Residue-by-residue changes in an antibody Fv against a non-heme iron oxygenase ferredoxin subunit

The target is a non-heme iron oxygenase ferredoxin subunit from Planctomycetota, possibly one domain of a longer protein: MSIRVRLASAHEIPVGTGREFVAGDRIVALFHTADGWHALDGICSHAGGPLAQGRVEDGVVTCPWHGWQYRLETGHHCLNSRIQQSCFTVEVVGDDLFVTID
The starting antibody Fv, heavy chain (HC) then light chain (LC), each numbered sequentially along the chain shown: VH: EVKLEESGGGLVQPGGSMKLSCVASRFNSELPLMNWVRQSPEKGLEWVAQIRIEPVHDATHYAESVKGRFTISRDDSKSSVYLQMNNLRAEDTGIYYCTGKILFNWGQGTLVTVSA VL: DIVMTQAAPSVPVTPGESVSISCRSSKSLLKFGGTNMLYWFLQRPGQSPQLLIYRVSKRLSGVPDRFSGSGSGTAFTLRISRVEAEDVGVYYCMQSGDERLTFGAGTKLELK

Folding the sequences together gives this model.
Amino acid sequence: MSIRVRLASAHEIPVGTGREFVAGDRIVALFHTADGWHALDGICSHAGGPLAQGRVEDGVVTCPWHGWQYRLETGHHCLNSRIQQSCFTVEVVGDDLFVTID
Amino acid sequence: EVKLEESGGGLVQPGGSMKLSCVASRFNSELPLMNWVRQSPEKGLEWVAQIRIEPVHDATHYAESVKGRFTISRDDSKSSVYLQMNNLRAEDTGIYYCTGKILFNWGQGTLVTVSA
Amino acid sequence: DIVMTQAAPSVPVTPGESVSISCRSSKSLLKFGGTNMLYWFLQRPGQSPQLLIYRVSKRLSGVPDRFSGSGSGTAFTLRISRVEAEDVGVYYCMQSGDERLTFGAGTKLELK
């Protein structure tokens, strides 16, 4: 059953940054890039590191703990596509950001 | 929603062996890191073992109290994680839970009783 | 292993009172980026443990705002304002390092 959760106002999250949210029973990492918004499971699949605090460059986020890298559009680990962070749909309505949790 | 169901517990004598199973109702990329945690009246909650998805070179980790006696394994095609327990001791008695990453999801637990 | 200490094994409380539950770690839980890897769980009678507070202070969905977590480094506190009967249970703190997770011994919240 899907739920739709408001995360924040879009102006609160500068381009090039990420922010962590509790949404339902999930931790969501929301990233603001030059080409839009991306939301991933915020808990890194390696050791549970805080993916929202990762460096974002060229559509890729690097976890700050052990350097695992994920593509923001798909959630796939850059070196092993069998590993994938869940992606969530982001909607912008006016200045409000929403995510849908399945 | 993710549901975890443990099975395989029961009564066993000291020195015996037992294998626990955990089945995830939706074993997907959201559960690449699985744990066993046990609970006893004397020690409370105690993390036992963790298994990570490949290609992590060092994919399994164990509490010192169980090293060499317990083996965690996974079968992703069956959405399952296992805990093989050998040379069981009285202090291994407890409820064994299967959990996901950062212990967000917990099963109902399966009771292991090690008694002569 | 990092030792997690909850000094009080139980805390009796009258409904409506506020209480604090303490947790200390033998090493700093502060990681790169300013994040402390400290979590609070509640186990109600007859139930599995459930995650209550994520990384010191973030309440999971459905957790009332009368629960608040604070602290940094090696000392952490869970505060419960205006305790209700449904809050009865055992509260555990837990640290999440790289490989080995450890829990405190638990603090039982009891109604007088």
Every structure and every binding outcome described here was computed, not measured at the bench.

Round 1 made two LC changes to the starting design, L60P in CDR-L2 and D98R in CDR-L3. The pair is predicted to be strongly deleterious, so the baseline stayed as it was. Before the change, Leu60 only grazed the target's Val22, and Asp98 had no lasting contact with the target. Neither Pro60 nor Arg98 could be placed with any confidence in the model. The old contacts were too slight to explain so large a drop, and the two changes can't be separated.

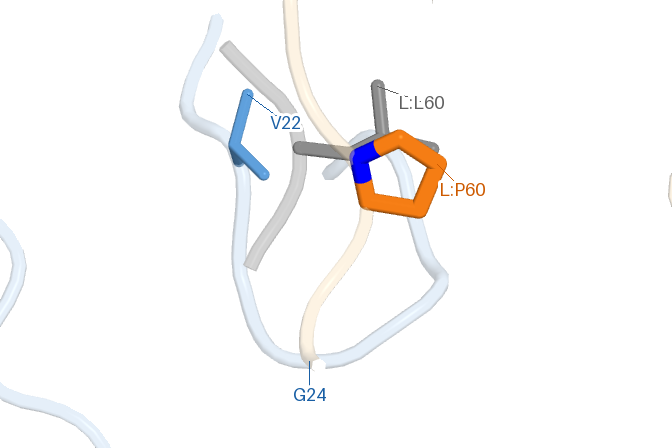
Close-up of LC L60P, with the old side chain in gray, the new one in orange and the target's Val22 and Gly24 in blue. The close-ups each come from a single predicted structure, whose polar contacts are dashed; the text follows the consensus of the predictions, so the two can differ.

Round 2 combined HC I102F, in CDR-H3, with LC Y54K, a framework position beside CDR-L2. This version ranks far lower than the baseline, which was kept. In the baseline, HC Ile102 sat against the target's Ile43, and LC Tyr54 lay against the target's Ile27. The model gave no dependable position for either replacement. One plausible factor is that lysine puts a charge where an aromatic ring had been resting on a greasy isoleucine, but the phenylalanine may be just as much to blame.

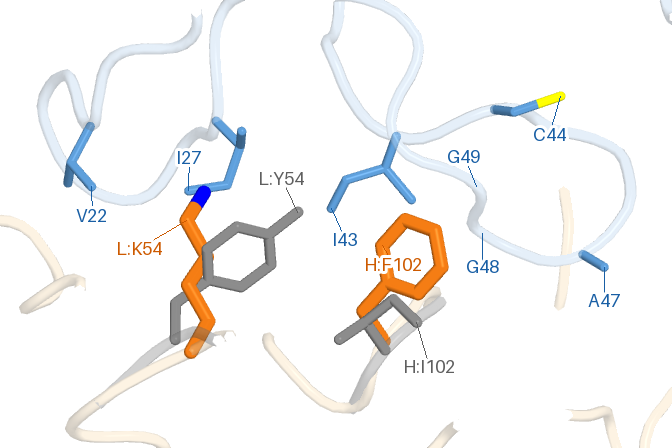
Close-up of HC I102F and LC Y54K, with the variant laid onto the earlier design's pose, near the target's Val22, Ile27, Ile43 and Ala47.

Round 3 tried HC V56D in CDR-H2 and LC R59K in CDR-L2. Together they are predicted to be neutral, and the baseline carried on unchanged. HC Val56 had been packed against the target's His46 and Trp68, while Asp56 kept no lasting contact. LC Lys59 grazed the target's Val22 just as Arg59 had. Nearby, HC Asp58 formed a salt bridge with the target's Arg82 and HC Ile53 packed against that same arginine, although HC Arg74 also came close to it with a like charge. The new attractions may have offset the lost valine contacts.

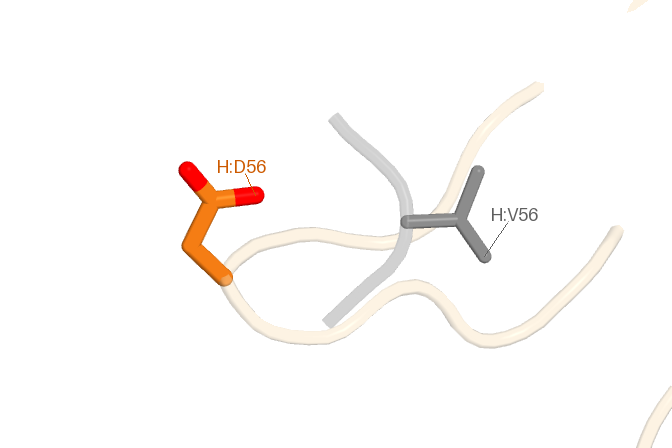
Close-up of HC V56D, with the old binder laid onto the new pose; no target residue is close enough to be drawn.

Round 4 paired HC P32R, in CDR-H1, with LC D98N, in CDR-L3. The result is expected to be a much weaker binder, so neither change was carried forward. HC Pro32 had packed against the target's Ser45, whereas LC Asp98 again had no lasting contact to lose. The model couldn't settle either new side chain. Arginine is much larger than proline and carries a charge, so it may not fit comfortably against that small serine, though the pairing leaves this unproven.

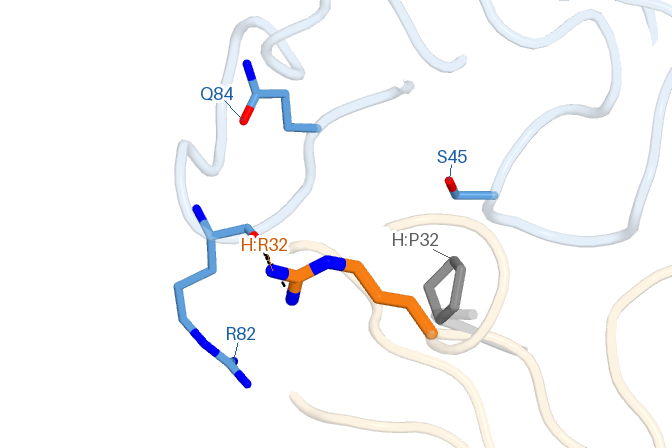
Close-up of HC P32R, near the target's Ser45, Arg82 and Gln84.

Round 5 changed two HC positions, L33H in CDR-H1 and F104Y in CDR-H3. The pair is predicted to destabilize the complex severely, and the baseline held. Leu33 had been packed on the target's Ala47. Phe104 had covered a wider patch made up of the target's Asp25, Arg26, Ile27 and Ile43. Neither His33 nor Tyr104 was modelled in a reliable position. Both replacements are more polar than the residues they displaced, which may suit these largely nonpolar contacts less well.

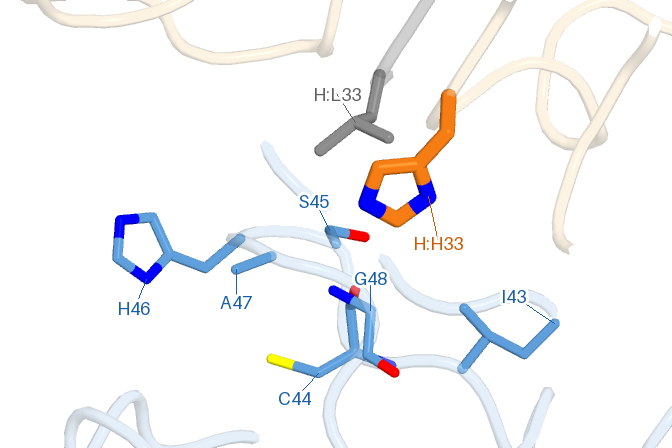
Close-up of HC L33H, near the target's Ile43, Ser45, His46 and Ala47.

Round 6 brought in LC F32H, in CDR-L1, and LC R55K, in CDR-L2. The design ranks far lower than the baseline and was dropped. Phe32 had packed on the target's Pro64. Arg55 had been busier, with a salt bridge to the target's Glu20, a side-chain hydrogen bond to the backbone of Gly48 and packing on Pro50. No trustworthy placement emerged for His32 or Lys55. Lysine keeps the positive charge, so charge alone can't account for the loss if position 55 was responsible; arginine's greater capacity for hydrogen bonding may matter there.

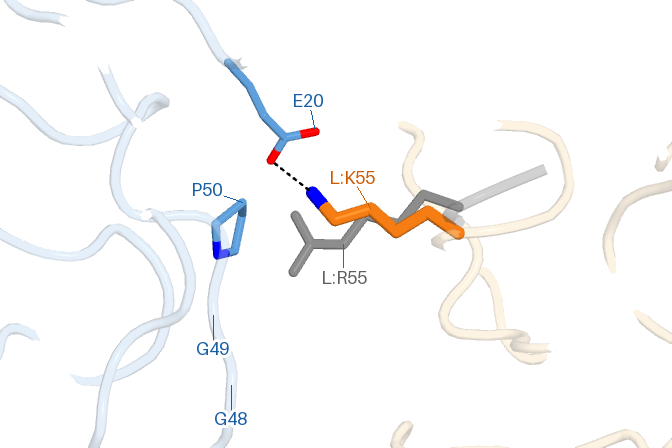
Close-up of LC R55K, near the target's Glu20, Gly48, Gly49 and Pro50.

Round 7 made HC L33E in CDR-H1 and HC R52S in CDR-H2. This combination is predicted to be heavily damaging, and the baseline remained in place. Leu33 had packed on the target's Ala47, and Arg52 had both hydrogen-bonded to the target's His46, including its backbone, and packed against it. Neither new residue had a clear modelled position. Serine is much shorter than arginine and probably can't make the same reach to His46, while glutamate puts a charge where a greasy side chain had been. Either could have contributed.

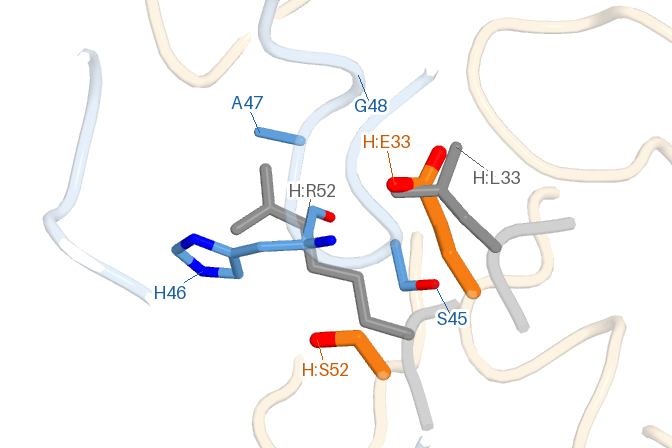
Close-up of HC L33E and HC R52S, near the target's Ser45, His46, Ala47 and Gly48.

Round 8 tested HC P32N, in CDR-H1, together with LC T35I, in CDR-L1. The pair is predicted to stabilize the complex by a large margin, and both changes went into the new baseline. HC Asn32 kept the packing on the target's Ser45 and added side-chain hydrogen bonds to Ser45 and to the backbone of Gln84. LC Ile35 gave up Thr35's hydrogen bond to the target's Gln53 and packed on Pro50 instead. Nearby, HC Ser29 gained a hydrogen bond to the target's Arg26 and packing on Asp41 and Gln85. There were losses too: HC Phe104 let go of Ile27, and LC Arg55 lost its salt bridge with Glu20 and its packing on Pro50. The polar asparagine probably suits this polar patch better than proline did, but the isoleucine may share in the gain.

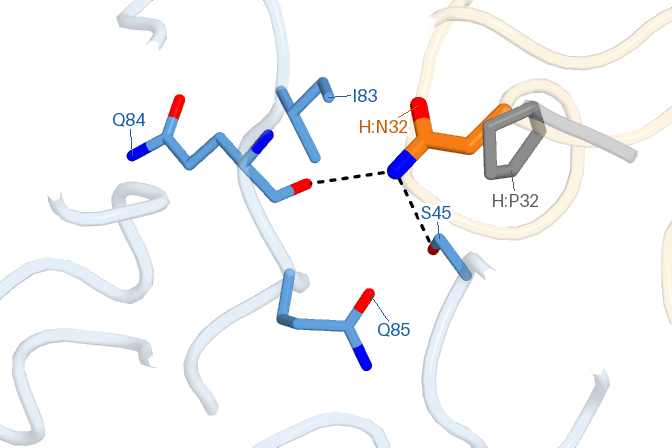
Close-up of HC P32N, near the target's Ser45, Ile83, Gln84 and Gln85.

Round 9 added LC F32P, in CDR-L1, and LC V56A, in CDR-L2, to that design. It ranks higher, a plain gain, so both changes joined the baseline. Phe32 had packed on the target's Pro64 and Trp65, with its backbone hydrogen-bonded to Trp65. Pro32 held on to the backbone bond and the Trp65 packing but gave up Pro64. Position 56 had no lasting target contact before or after. The bulk of phenylalanine seems not to have been needed here, though the contacts don't show why the new pair should be better.

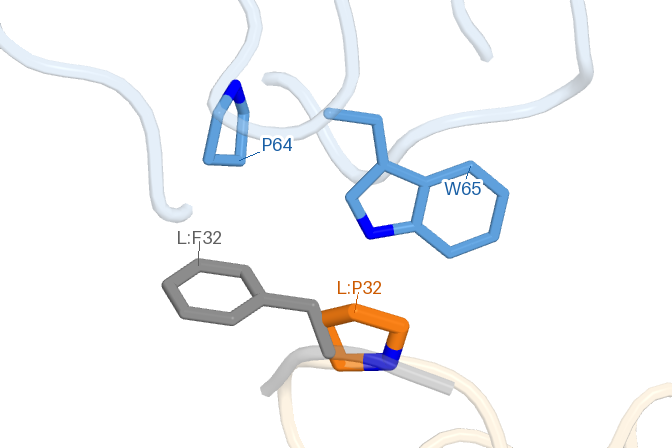
Close-up of LC F32P, near the target's Pro64 and Trp65.

Round 10 tried HC N28T, in CDR-H1, and LC L60F, in CDR-L2. The two are predicted to be tolerated with no real gain or loss, and the baseline didn't move. HC Thr28 skimmed the target's Arg26 and Ser86 much as Asn28 had. LC Leu60 had only grazed Val22 and Ile27, while the larger Phe60 packed properly on both and on Asp25. That added contact brought no predicted benefit, and the model doesn't show what cancelled it.

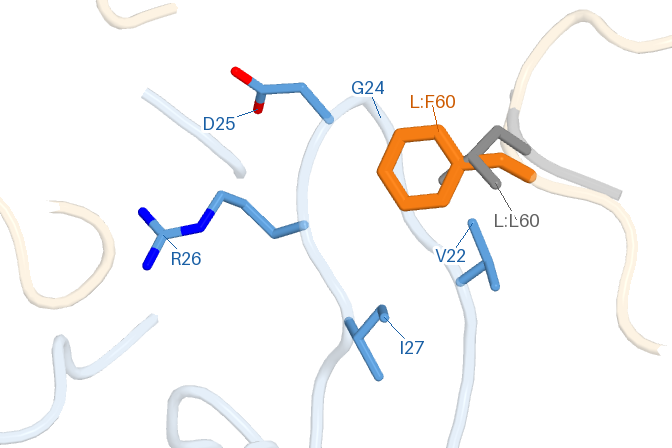
Close-up of LC L60F, near the target's Val22, Asp25, Arg26 and Ile27.

Round 11 changed HC N32P, which put the starting residue back in CDR-H1, and HC P55L, in CDR-H2. The result is expected to be a far weaker binder, and the baseline was retained. Pro32 still packed on the target's Ser45 but lacked asparagine's hydrogen bonds to Ser45 and the backbone of Gln84. Pro55 had packed on Trp68 and Ile83 with its backbone hydrogen-bonded to Asn80; Leu55 kept only the Trp68 contact. HC Ser29 also lost its hydrogen bonds to Arg26 and Asp41. HC Phe104 regained Ile27 and LC Arg55 regained Pro50, evidently not enough to compensate. Losing a polar side chain at 32 is a likely contributor, but P55L could be another.

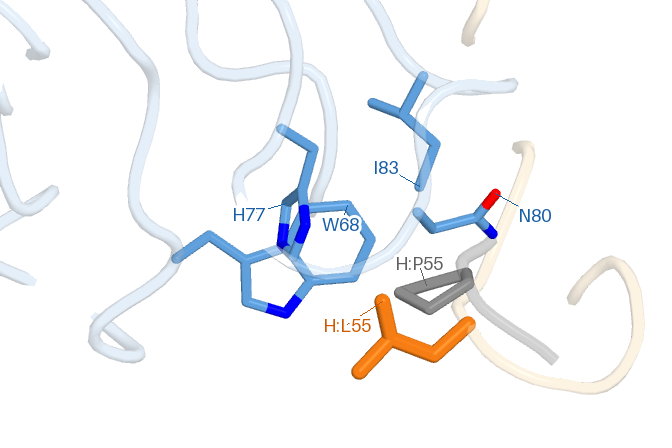
Close-up of HC P55L, near the target's Trp68, His77, Asn80 and Ile83.

Round 12 made HC S29D and HC L33F, both in CDR-H1. This design is predicted to be deleterious, and the baseline stood. Ser29 had been hydrogen-bonded to the target's Arg26, Asp41 and Ser86. Asp29 formed a salt bridge with Arg26 and kept bonds to Ser86, but it also brought a negative charge close to the target's Asp41. Position 33 merely brushed Ser45 and His46 with either residue, and HC Phe104 gained contact with Ile27. Repulsion between the two aspartates may have outweighed the new salt bridge, although L33F can't be ruled out as a cause.

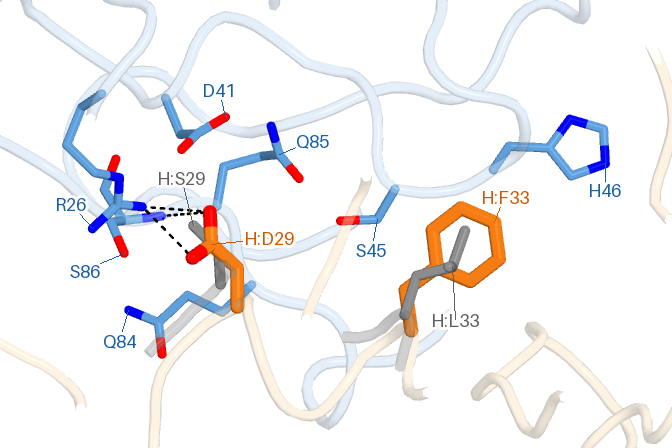
Close-up of HC S29D and HC L33F, near the target's Arg26, Asp41, Ser45 and Ser86.

Round 13 combined HC N32G, in CDR-H1, with HC K101S, in CDR-H3. The pair is predicted to be severely damaging, and neither change was kept. Gly32 had no lasting contact in place of asparagine's bonds to Ser45 and Gln84. Lys101 had made a salt bridge with the target's Asp41, hydrogen bonds to Ser45 and the backbone of Ile43, and packing on both of those residues; Ser101 kept none of it. HC Ser29 lost hydrogen bonds to Arg26 and Ser86 as well, while HC Phe104 picked up Ile27. Losing the positive charge facing Asp41 probably hurt, but so might the missing asparagine.

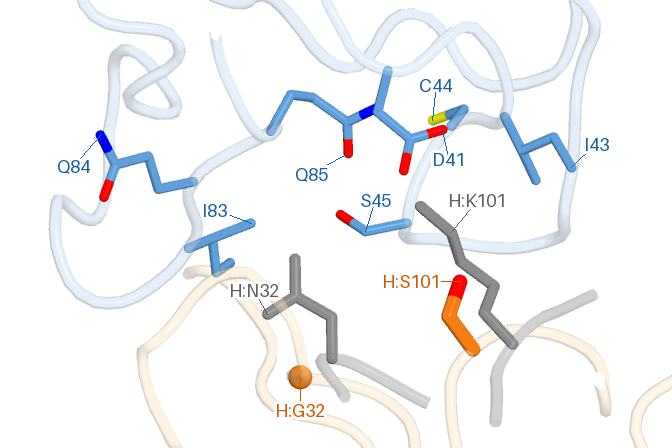
Close-up of HC K101S and HC N32G, near the target's Asp41, Ile43, Ser45 and Gln84.

Round 14 introduced LC G33T, in CDR-L1, and LC L60Y, in CDR-L2. It ranks lower than the baseline, which carried on. Gly33 had used its backbone to hydrogen-bond the target's Gln53; Thr33 instead packed on Pro64 and hydrogen-bonded to Trp65. Tyr60 packed on Asp25 and bonded to its backbone, where Leu60 had only grazed Val22 and Ile27. Meanwhile, HC Phe104 lost its packing on Asp25 and LC Ser61 its packing on Gly24. The larger side chains may have displaced these neighbors, so the new contacts came at a price.

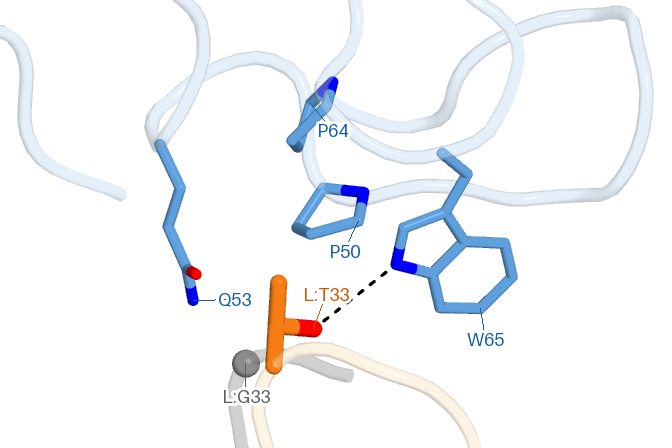
Close-up of LC G33T, near the target's Pro50, Gln53, Pro64 and Trp65.

Round 15 tried LC I35F, in CDR-L1, and LC Y54H, in the framework. Together they are predicted to destabilize the complex greatly, and the baseline was left alone. Ile35 had packed on the target's Pro50 and Trp65; Phe35 kept Pro50 but traded Trp65 for Gln53. His54 stayed against Ile27 but lost Tyr54's hydrogen bond to Glu20. The backbone bond from LC Gly33 to Gln53 disappeared too. Some contacts were gained, from HC Lys101 to Gln85, LC Arg55 to Pro50 and LC Lys58 to Val22. The bulkier phenylalanine may have disturbed its surroundings, but the loss can't be assigned to one change.

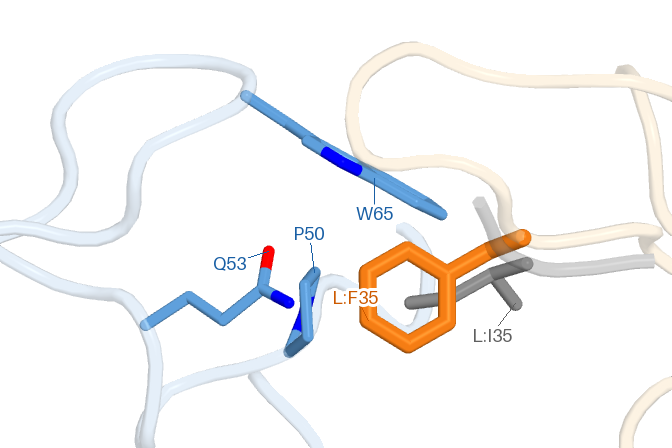
Close-up of LC I35F, near the target's Pro50, Gln53 and Trp65.

Round 16 made HC P55V, in CDR-H2, and LC K58I, in CDR-L2. The outcome is predicted to be neutral, and the baseline was not replaced. HC Val55 packed on the target's Leu79 instead of Trp68 and Ile83, and its backbone kept the hydrogen bond to Asn80. LC Lys58 had formed a salt bridge with Glu20, whereas Ile58 only skimmed Glu20 and Val22. That salt bridge may therefore contribute little overall, unless the valine made up for its loss.

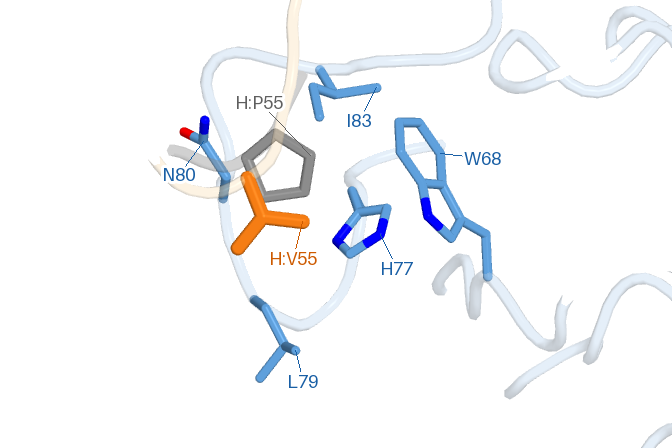
Close-up of HC P55V, near the target's Trp68, His77, Leu79, Asn80 and Ile83.

The best design overall is the one from round 9, carrying HC P32N and LC T35I, F32P and V56A, and it is predicted to be a far stronger binder than the start: VH: EVKLEESGGGLVQPGGSMKLSCVASRFNSELNLMNWVRQSPEKGLEWVAQIRIEPVHDATHYAESVKGRFTISRDDSKSSVYLQMNNLRAEDTGIYYCTGKILFNWGQGTLVTVSA VL: DIVMTQAAPSVPVTPGESVSISCRSSKSLLKPGGINMLYWFLQRPGQSPQLLIYRASKRLSGVPDRFSGSGSGTAFTLRISRVEAEDVGVYYCMQSGDERLTFGAGTKLELK

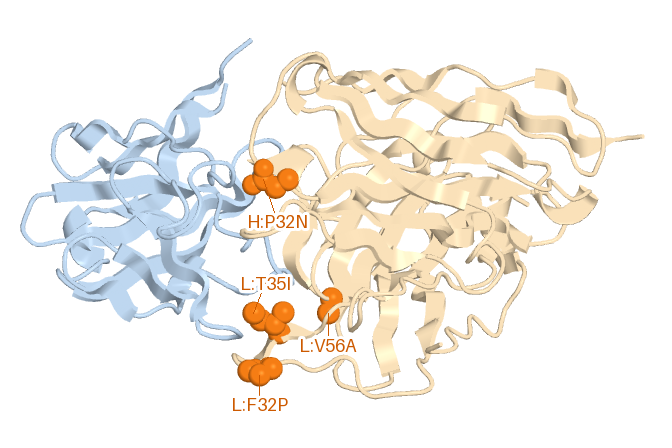
The whole final complex, with the target in pale blue, the binder in pale orange and the side chains that differ from the start as orange spheres.

For this target, the predictions favor a small polar side chain at HC 32. Asparagine reaches Ser45 and the backbone of Gln84, while every design with proline, glycine or arginine there ranked far below the one with asparagine. Next to it, HC Ser29 works well with Arg26, Asp41 and Ser86, and an added negative charge near Asp41 looks risky. HC Lys101 supplies the positive charge that Asp41 calls for, and HC Arg52 supplies the long polar reach to His46. HC Ile102 and Phe104 are best left greasy, and HC Leu33 is best left alone, since histidine, glutamate and phenylalanine all came in designs that lost ground.

On the light chain, the predictions favor isoleucine at 35 against Pro50 and Trp65, compact proline at 32, glycine at 33, tyrosine at 54 beside Glu20 and Ile27, and arginine at 55 for the backbone of Gly48. Asp98 is also safer kept, although its contacts don't say why. There seems to be more freedom at HC 28 and 56 and at LC 58 and 59, where the changes tried were neutral. HC 55 took valine but not clearly leucine, and LC 60 took phenylalanine, while proline and tyrosine there came in weaker designs.

Almost all of these changes were made in pairs, so each preference is a lead to test singly. The broader lesson is that new contacts didn't guarantee a better prediction: what they displaced mattered too.